Side-chain substitutions in a nanobody against a GNAT acetyltransferase

The target was a bacterial acetyltransferase of the GNAT family, whose members transfer acetyl groups from acetyl-CoA. The site spanned a threonine-rich helix and the loop after it, a largely hydrophobic strand, and an arginine-bearing loop leading into another helix. Every structure and binding effect described here was computed by a predictive model, not measured.

Target sequence: MNARPLTKDQYDSAVSLWTTTGLTRPWNDPMDELLRAMNGPTSTVLGYSLDGDLIATAMVGHDGHRGWVYYLAVAPDRQESGLGRLMMEACEQWLIERGAVKVQLMIRSDNSPVIGFYDQLGYELSDVQVRAKWLKAGDHAHTGSAAL

Starting nanobody: DVQLVESGGGLVQAGGSLRLSCAASGFTFSDQNMYWGRQAPGKGREWVSGIAPDGKYSAYASSVKGRFTISRDNAKNTLYLQMNNLKPEDTALYYCAKLQDDEPDHNTFNLKLYWGQGTQVTVSS

Modelled complex:
């Protein structure tokens, strides 16, 4: 079984999986993000199903420069089954077919298990700072974000 | 301060039912994903179920799917777990949990949770 883009009947299941694996936050609308990824020309959400159940996802896309992966989720009771590697390999192939030469992702610096997972897949540290700005100000539980 | 206080555990015969409750305070409950986990004797904690803030999305571990139902009452800041057709292997300390308030690691397999104190469920054969 190979990972493939979600079908519309899988959208609710994907958001449910993101919720249960702790990938959603109140300041992001996961269904809106899923729809934007599925409907956009340079992105998709890949899913893997077993016995009719969606048990893994990965959001993959490119911006003309780099490939990116978000929302790599594996059902909590399936996480030692190699699905994370399977999903990343599918993301890489999806990007290769579309001319990408490098894929990137972000990991919180205190998430040693996830760092270790990507190390085993050959992902190298890129020694850079990520700088971010909220484009919809005022609603976030963020230190120093009170000014509007 | 965040508080998660579970109740409703007890001793029950195999095939029976229990309903667990979790009273939450110290955060905006209606904005949070909420979770149930459990820890059987001599084992690590395992995820059981999770539910979205508006209750629209929920999921279950395969071992409990079809037998357990997660729900929430945002007006009462309370999370529930209805457990039906209980089995001896369901014997565990059951915990309510919430996400720690960090930006998501969109590539994480590992939930970072704040756990309650737990309520004991014992299922006799």
């Amino acid at each position: 079984m190979n990972a493939r883009p979600l079908t519309k009947d899988q959208y609710d299941s994907a958001v449910s999986l993101w919720t249960t694996t702790g990938l959603t936050r109140p300041w992001n609308d996961p269904m809106d993000e899923l729809l934007r990824a599925m409907n956009g020309p340079t992105s998709t959400v890949l899913g893997y199903s077993l016995d009719g159940d969606l048990i893994a996802t990965a959001m993959v896309g490119h911006d003309g420069h780099r490939g990116w992966v978000y929302y790599l989720a594996v059902a909590p009771d399936r996480q030692e089954s190699g699905l994370g590697r399977l999903m990343m390999e599918a993301c890489e192939q999806w990007l290769i077919e579309r001319g990408a030469v490098k894929v990137q992702l972000m990991i919180r610096s205190d998430n040693s298990p996830v760092i270790g997972f990507y190390d085993q897949l050959g992902y190298e540290l890129s020694d850079v700072q990520v700088r971010a700005k909220w484009l919809k100000a005022g609603d976030h539980a963020h230190t120093g974000s009170a000014a509007l | 301060d965040v508080q998660l206080v579970e109740s409703g555990g007890g001793l029950v015969q195999a095939g029976g039912s229990l309903r667990l409750s979790c009273a939450a305070s110290g955060f905006t409950f209606s904005d949070q994903n909420m979770y149930w986990g459990r820890q059987a004797p001599g084992k690590g904690r395992e995820w059981v179920s999770g539910i979205a803030p508006d209750g629209k999305y929920s999921a279950y571990a395969s071992s409990v799917k079809g037998r357990f139902t997660i729900s929430r009452d945002n007006a009462k800041n309370t999370l529930y777990l209805q457990m039906n057709n209980l089995k001896p292997e369901d014997t565990a300390l059951y915990y309510c949990a919430k996400l720690q308030d960090d930006e998501p690691d969109h590539n994480t397999f590992n939930l970072k949770l704040y756990w309650g104190q737990g309520t004991q469920v014992t299922v006799s054969s």

Numbering ran sequentially along each chain, not by an antibody scheme. Each trial altered the reference, the best nanobody so far, and was compared with it.

Trial 1 made Asn33Pro+Phe109Leu. Asn33, in CDR1, touched target Thr19 and hydrogen-bonded to Thr24; Phe109, in CDR3, lay against target Leu72, Val74, Gln79 and Phe117. Predicted binding was much weaker. The model could not place this nanobody reliably, so no contacts explained the loss, and the starting design remained the reference.

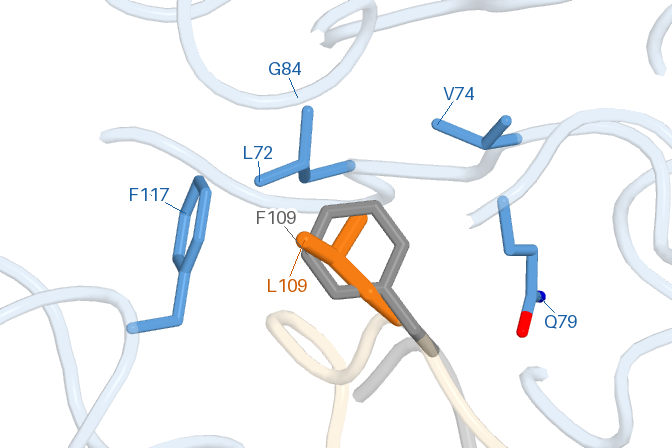
Phe109Leu near target Leu72, Val74 and Phe117, with the old side chain gray, the new one orange and target residues blue. Here and below, any dashes link polar atoms that lie close in one sampled model; the text goes by what most predictions agree on, which may be fewer bonds.

Trial 2 combined Asn33Pro+His106Tyr+Thr108Asn. Asn33 bonded to target Thr24; in CDR3, His106 paired its backbone with target Tyr71 and Leu72, and Thr108 bonded to target Asn111. Predicted binding improved, making this the reference. The new residues only brushed the target, while binder Tyr35 switched its hydrogen bonding from the backbone of target Thr19 to Thr20 and Gly22. The loops may have settled differently, but the contacts did not clearly explain the gain.

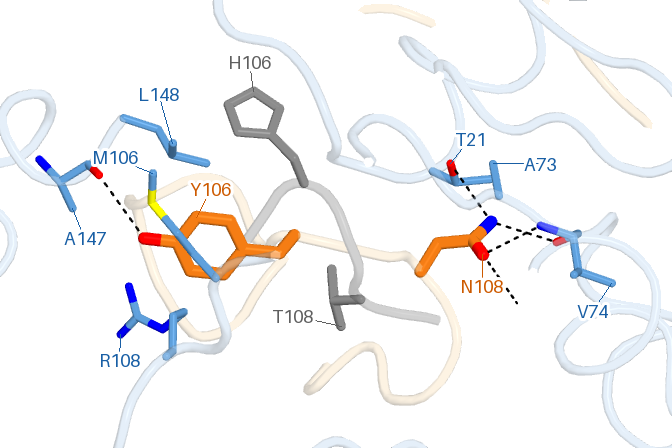
His106Tyr+Thr108Asn with target Thr21, Val74, Met106 and Arg108.

Trial 3 introduced Tyr35Leu+Asp101Ser. Tyr35, in CDR1, bonded to target Thr20 and Gly22, and Asp101, in CDR3, formed a salt bridge with target Arg108. Computed binding went up sharply, and both substitutions were kept. Leu35 just grazed Thr20, and Ser101 hydrogen-bonded to Arg108. Binder Pro33 now rested on target Thr20, and binder Asp105 paired backbones with target Gly22. The smaller side chains perhaps let their neighbours fit more closely.

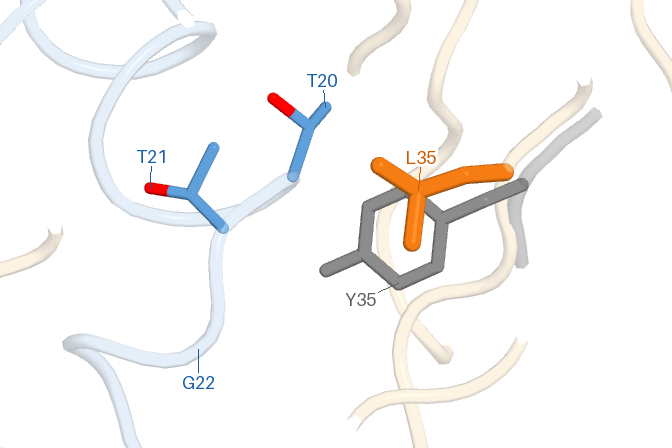
Tyr35Leu beside target Thr20, Thr21 and Gly22.

Trial 4 placed Asp105Ile+Asn107Thr in CDR3. Asp105 bonded to target Gly22 and Asn111 and touched Arg108; Asn107 lay against target Leu72 and Val114. The variant came out behind in the prediction and was dropped. Thr107 kept those contacts and added a bond to the Leu72 backbone, but Ile105 merely leaned on target Gly22 and Leu23. Losing the aspartate's polar interactions was a plausible cost.

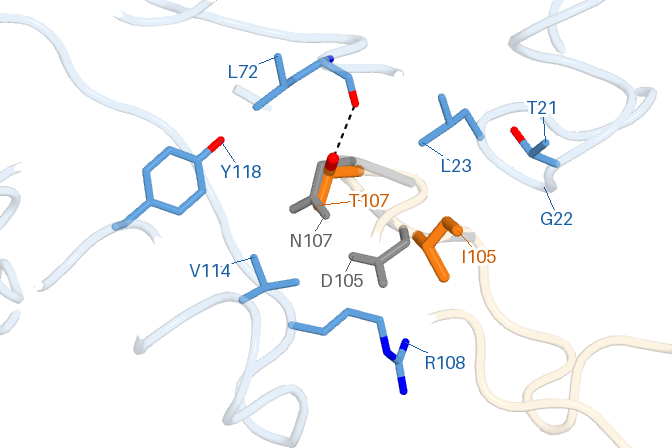
Asp105Ile+Asn107Thr among target Gly22, Leu72, Arg108 and Val114.

Trial 5 tested Glu103Tyr+Pro104Glu, also in CDR3. Glu103 touched target Arg108, and Pro104 sat against target Thr24 and Arg25. Predicted binding was greatly reduced, so the reference stood. Tyr103 still met Arg108, while Glu104 retained only Arg25. Proline restricts the backbone, so removing it may have loosened the loop more than these modest contact changes suggested.

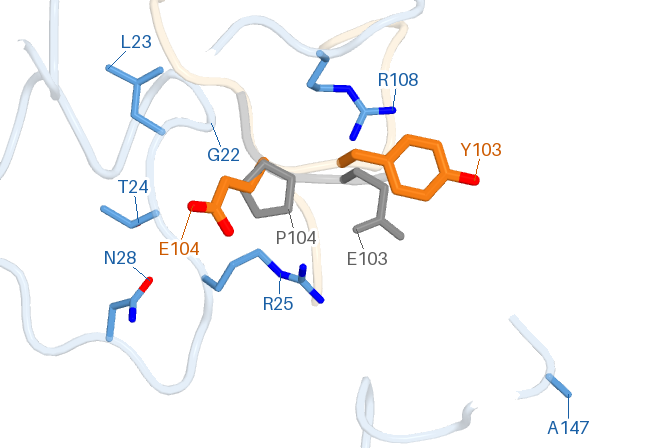
Glu103Tyr+Pro104Glu with target Thr24, Arg25 and Arg108.

Trial 6 made Pro33Tyr+Ile51Leu+Ser58His. Pro33 rested on target Thr20; in CDR2, Ile51 scarcely reached that threonine, and the Ser58 backbone bonded to target Ser16. By the model, this variant was far less likely to bind, and it was discarded. No dependable binding arrangement emerged. Two bulky rings might have crowded the target helix, though no contacts could confirm this.

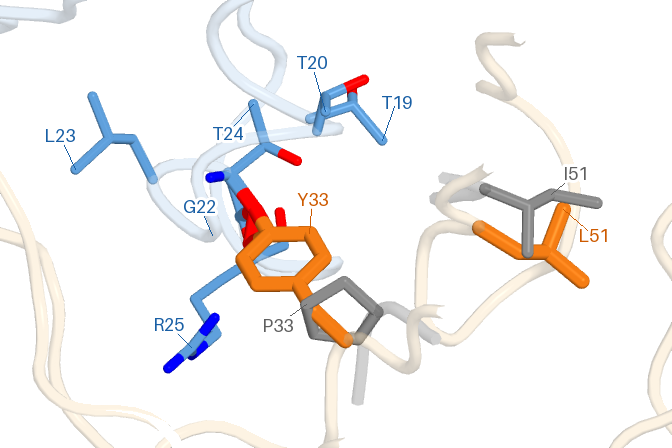
Pro33Tyr+Ile51Leu near target Thr19, Thr20 and Arg25.

Trial 7 paired Ser101Asp+Asn107Val. Ser101 hydrogen-bonded to target Arg108, and Asn107 touched target Leu72 and Val114. Computed binding fell steeply, and neither was kept. Asp101 restored the salt bridge, Val107 met target Val69, Leu105 and Tyr118, and binder Tyr106 lost target Met106 and Ile107. The backbone bond from binder Asp105 to target Gly22 also vanished, suggesting a loop shift that the salt bridge could not repay.

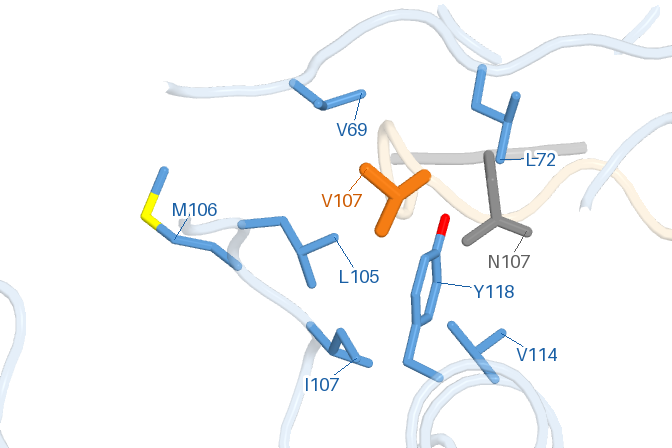
Asn107Val among target Val69, Leu72, Leu105 and Tyr118.

Trial 8 introduced Asp31Tyr+Asn108Arg+Asn110Phe. Asp31, in CDR1, bonded to target His142. In CDR3, Asn108 by now hydrogen-bonded to target Thr21, Val74 and Gln79, and Asn110 touched target Pro113. Predicted binding was weaker, leaving the reference in place. Tyr31 met target Trp27, Phe110 spread over target Glu80, Pro113 and Val114, and the new arginine bonded to the target backbone but lost Gln79. The added bulk apparently did not make up for the asparagine's compact fit.

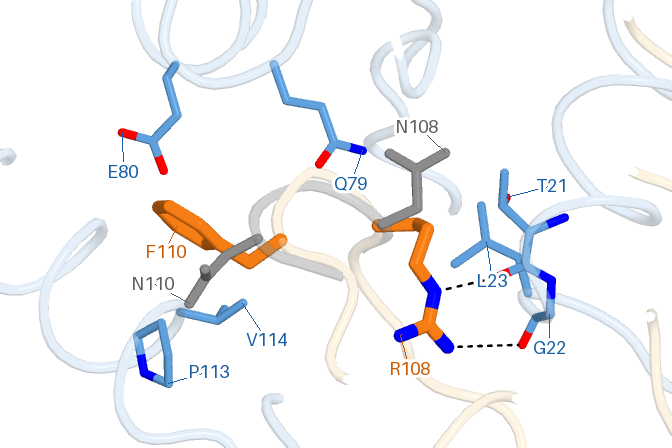
Asn108Arg+Asn110Phe with target Thr21, Gln79, Pro113 and Val114.

Trial 9 tested Leu35Thr+Asp105Asn. Leu35 grazed target Thr20, while Asp105 engaged target Gly22, Arg108 and Asn111. Computed binding went down, and the pair was set aside. Thr35 had no lasting contact, and Asn105 kept only the backbone bond to Gly22. Asparagine resembles aspartate without its charge, so weaker attraction to Arg108 may have contributed.

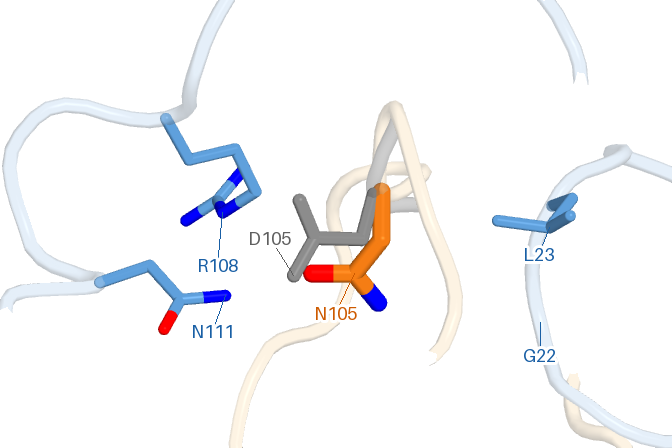
Asp105Asn beside target Gly22, Arg108 and Asn111.

Trial 10 made Phe109Leu+Asn110Val. Phe109 lay on target Leu72 and Phe117, and Asn110 on target Pro113. Predicted binding was stronger, and this became the reference. Both retained those partners, with Leu109 adding target Val74 and Val110 adding target Val114; binder Lys112 also bonded to the backbone of target Asp110. Branched aliphatic side chains probably suited this nonpolar patch. Phe109Leu had been part of a large loss in trial 1, so its companions and background evidently mattered.

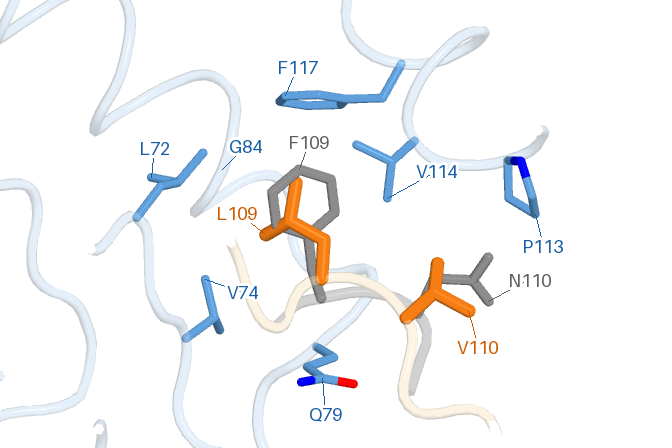
Phe109Leu+Asn110Val with target Leu72, Val74, Pro113, Val114 and Phe117.

Trial 11 combined Asp31Lys+Tyr106Phe+Asn108Leu. Asp31 now contacted target Arg25 and Trp27; Tyr106 touched target Tyr70, Met106, Ile107, Arg108 and Leu148; and Asn108 bonded to target Thr21, Leu72, Val74 and Gln79. Predicted binding was reduced, and none was carried forward. Lys31 made no stable contact, and Phe106 lost Tyr70 and Leu148. Leu108 filled the asparagine's place but could form no side-chain hydrogen bonds. Any of these losses could have mattered.

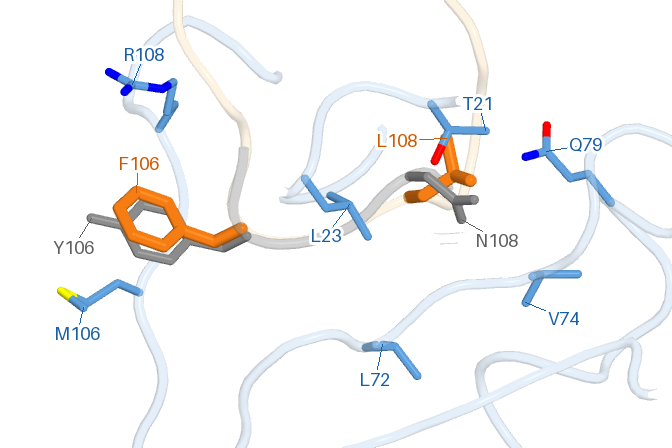
Tyr106Phe+Asn108Leu near target Thr21, Val74, Met106 and Arg108.

Trial 12 introduced Asp105Glu+Asn108Pro. Asp105 met target Gly22 and Arg108, while Asn108 bridged target Thr21 and the strand carrying Leu72. The variant finished far behind in the prediction and was dropped. Glu105 gained a salt bridge to target Arg108 and a bond to Asn111, but Pro108 only touched target Leu23. Proline has neither a backbone NH nor a polar side chain, which likely dismantled the hydrogen-bond network.

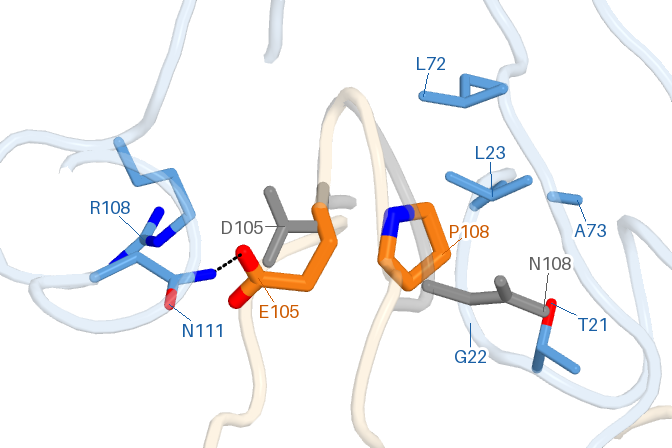
Asp105Glu+Asn108Pro among target Leu23, Leu72, Arg108 and Asn111.

Trial 13 paired Glu103Asp+Leu109Phe. The Glu103 backbone bonded to target Arg25, and Leu109 nestled against target Leu72, Val74 and Phe117. Predicted binding was much weaker, so the reference held. Asp103 formed a salt bridge with target Arg108, and Phe109 reached more of the target, yet binder Ser101 and Asp105 lost their bonds to target Arg108 and Gly22, respectively. The local gains seemed to come at the expense of the loop's overall fit.

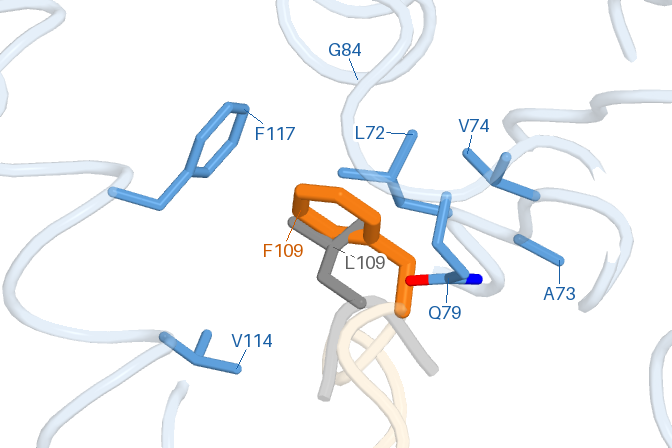
Leu109Phe beside target Leu72, Val74, Gly84 and Phe117.

Trial 14 tested Leu35Tyr+Gln100Glu+Val110Pro. Leu35 lightly touched target Thr20, Gln100 in CDR3 had no regular partner, and Val110 covered target Pro113 and Val114. Computed binding dropped heavily, and all three were discarded. Tyr35 regained its bond to Thr20, Glu100 stayed unengaged, and Pro110 lost Val114. Binder Tyr106 left target Ile107 and Arg108 to bond with the strand, so the bulkier tyrosine or rigid proline may have displaced CDR3.

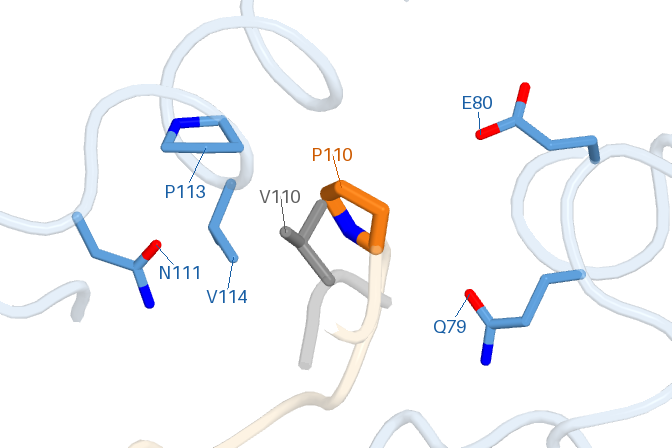
Val110Pro near target Gln79, Pro113 and Val114.

Trial 15 made Asp105Leu+Asn108Thr. Asp105 contacted target Gly22 and Arg108, and Asn108 linked target Thr21 to the strand. By the model, the variant was much less likely to bind, and it was not kept. Leu105 held Gly22 but lost Arg108; Thr108 preserved the asparagine's contacts except the hydrogen bond to Thr21. Losing that bond along with the aspartate's charge was a possible explanation.

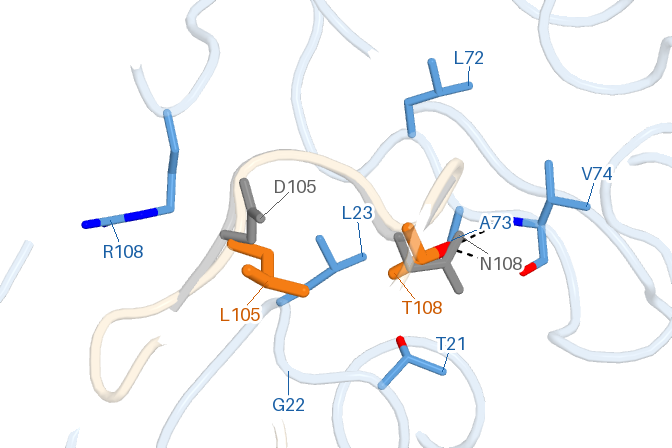
Asp105Leu+Asn108Thr with target Thr21, Gly22, Val74 and Arg108.

The best design overall came from trial 10 and carried Asn33Pro+Tyr35Leu+Asp101Ser+His106Tyr+Thr108Asn+Phe109Leu+Asn110Val. Its predicted binding was far stronger than the starting nanobody's, and its interface was modelled with confidence.

Final sequence: DVQLVESGGGLVQAGGSLRLSCAASGFTFSDQPMLWGRQAPGKGREWVSGIAPDGKYSAYASSVKGRFTISRDNAKNTLYLQMNNLKPEDTALYYCAKLQSDEPDYNNLVLKLYWGQGTQVTVSS

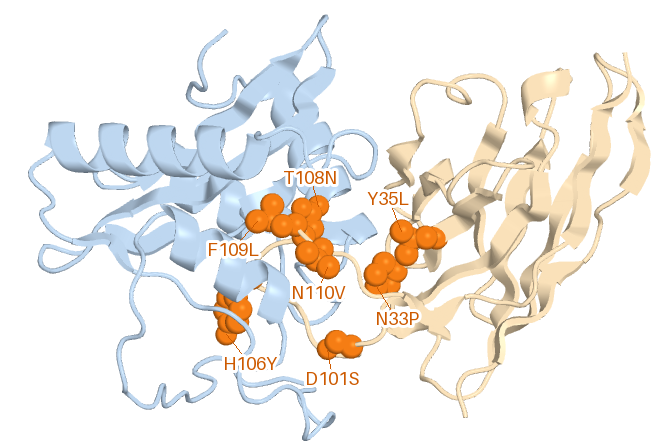
The whole final complex, with the target pale blue, the nanobody pale orange and side chains differing from the start as orange spheres.

Because substitutions always came in groups, the preference at any single position remained an inference. The predictions favored a binder whose CDR3 carried most of the interface: a small, polar Ser101 and an acidic Asp105 beside target Arg108, a rigid Pro104 against target Thr24 and Arg25, and an aromatic Tyr106 across target Tyr70, Met106 and Ile107. They favored compact amides at binder positions 107 and 108, the latter linking target Thr21 to the strand, followed by aliphatic Leu109 and Val110 on the patch around target Leu72, Val114 and Phe117. In CDR1, Pro33 and Leu35 suited the space beside target Thr20, while CDR2's Tyr57 and Ser58 met the helix around target Ser16.

The predictions disfavored variants with tyrosine at binder positions 33 or 35, proline at 108 or 110, or any tested replacement of Asp105 or Asn108. Variants that added a salt bridge to target Arg108 while shedding nearby hydrogen bonds also fell behind, suggesting that this target rewarded the fit of the whole loop above any one attractive contact.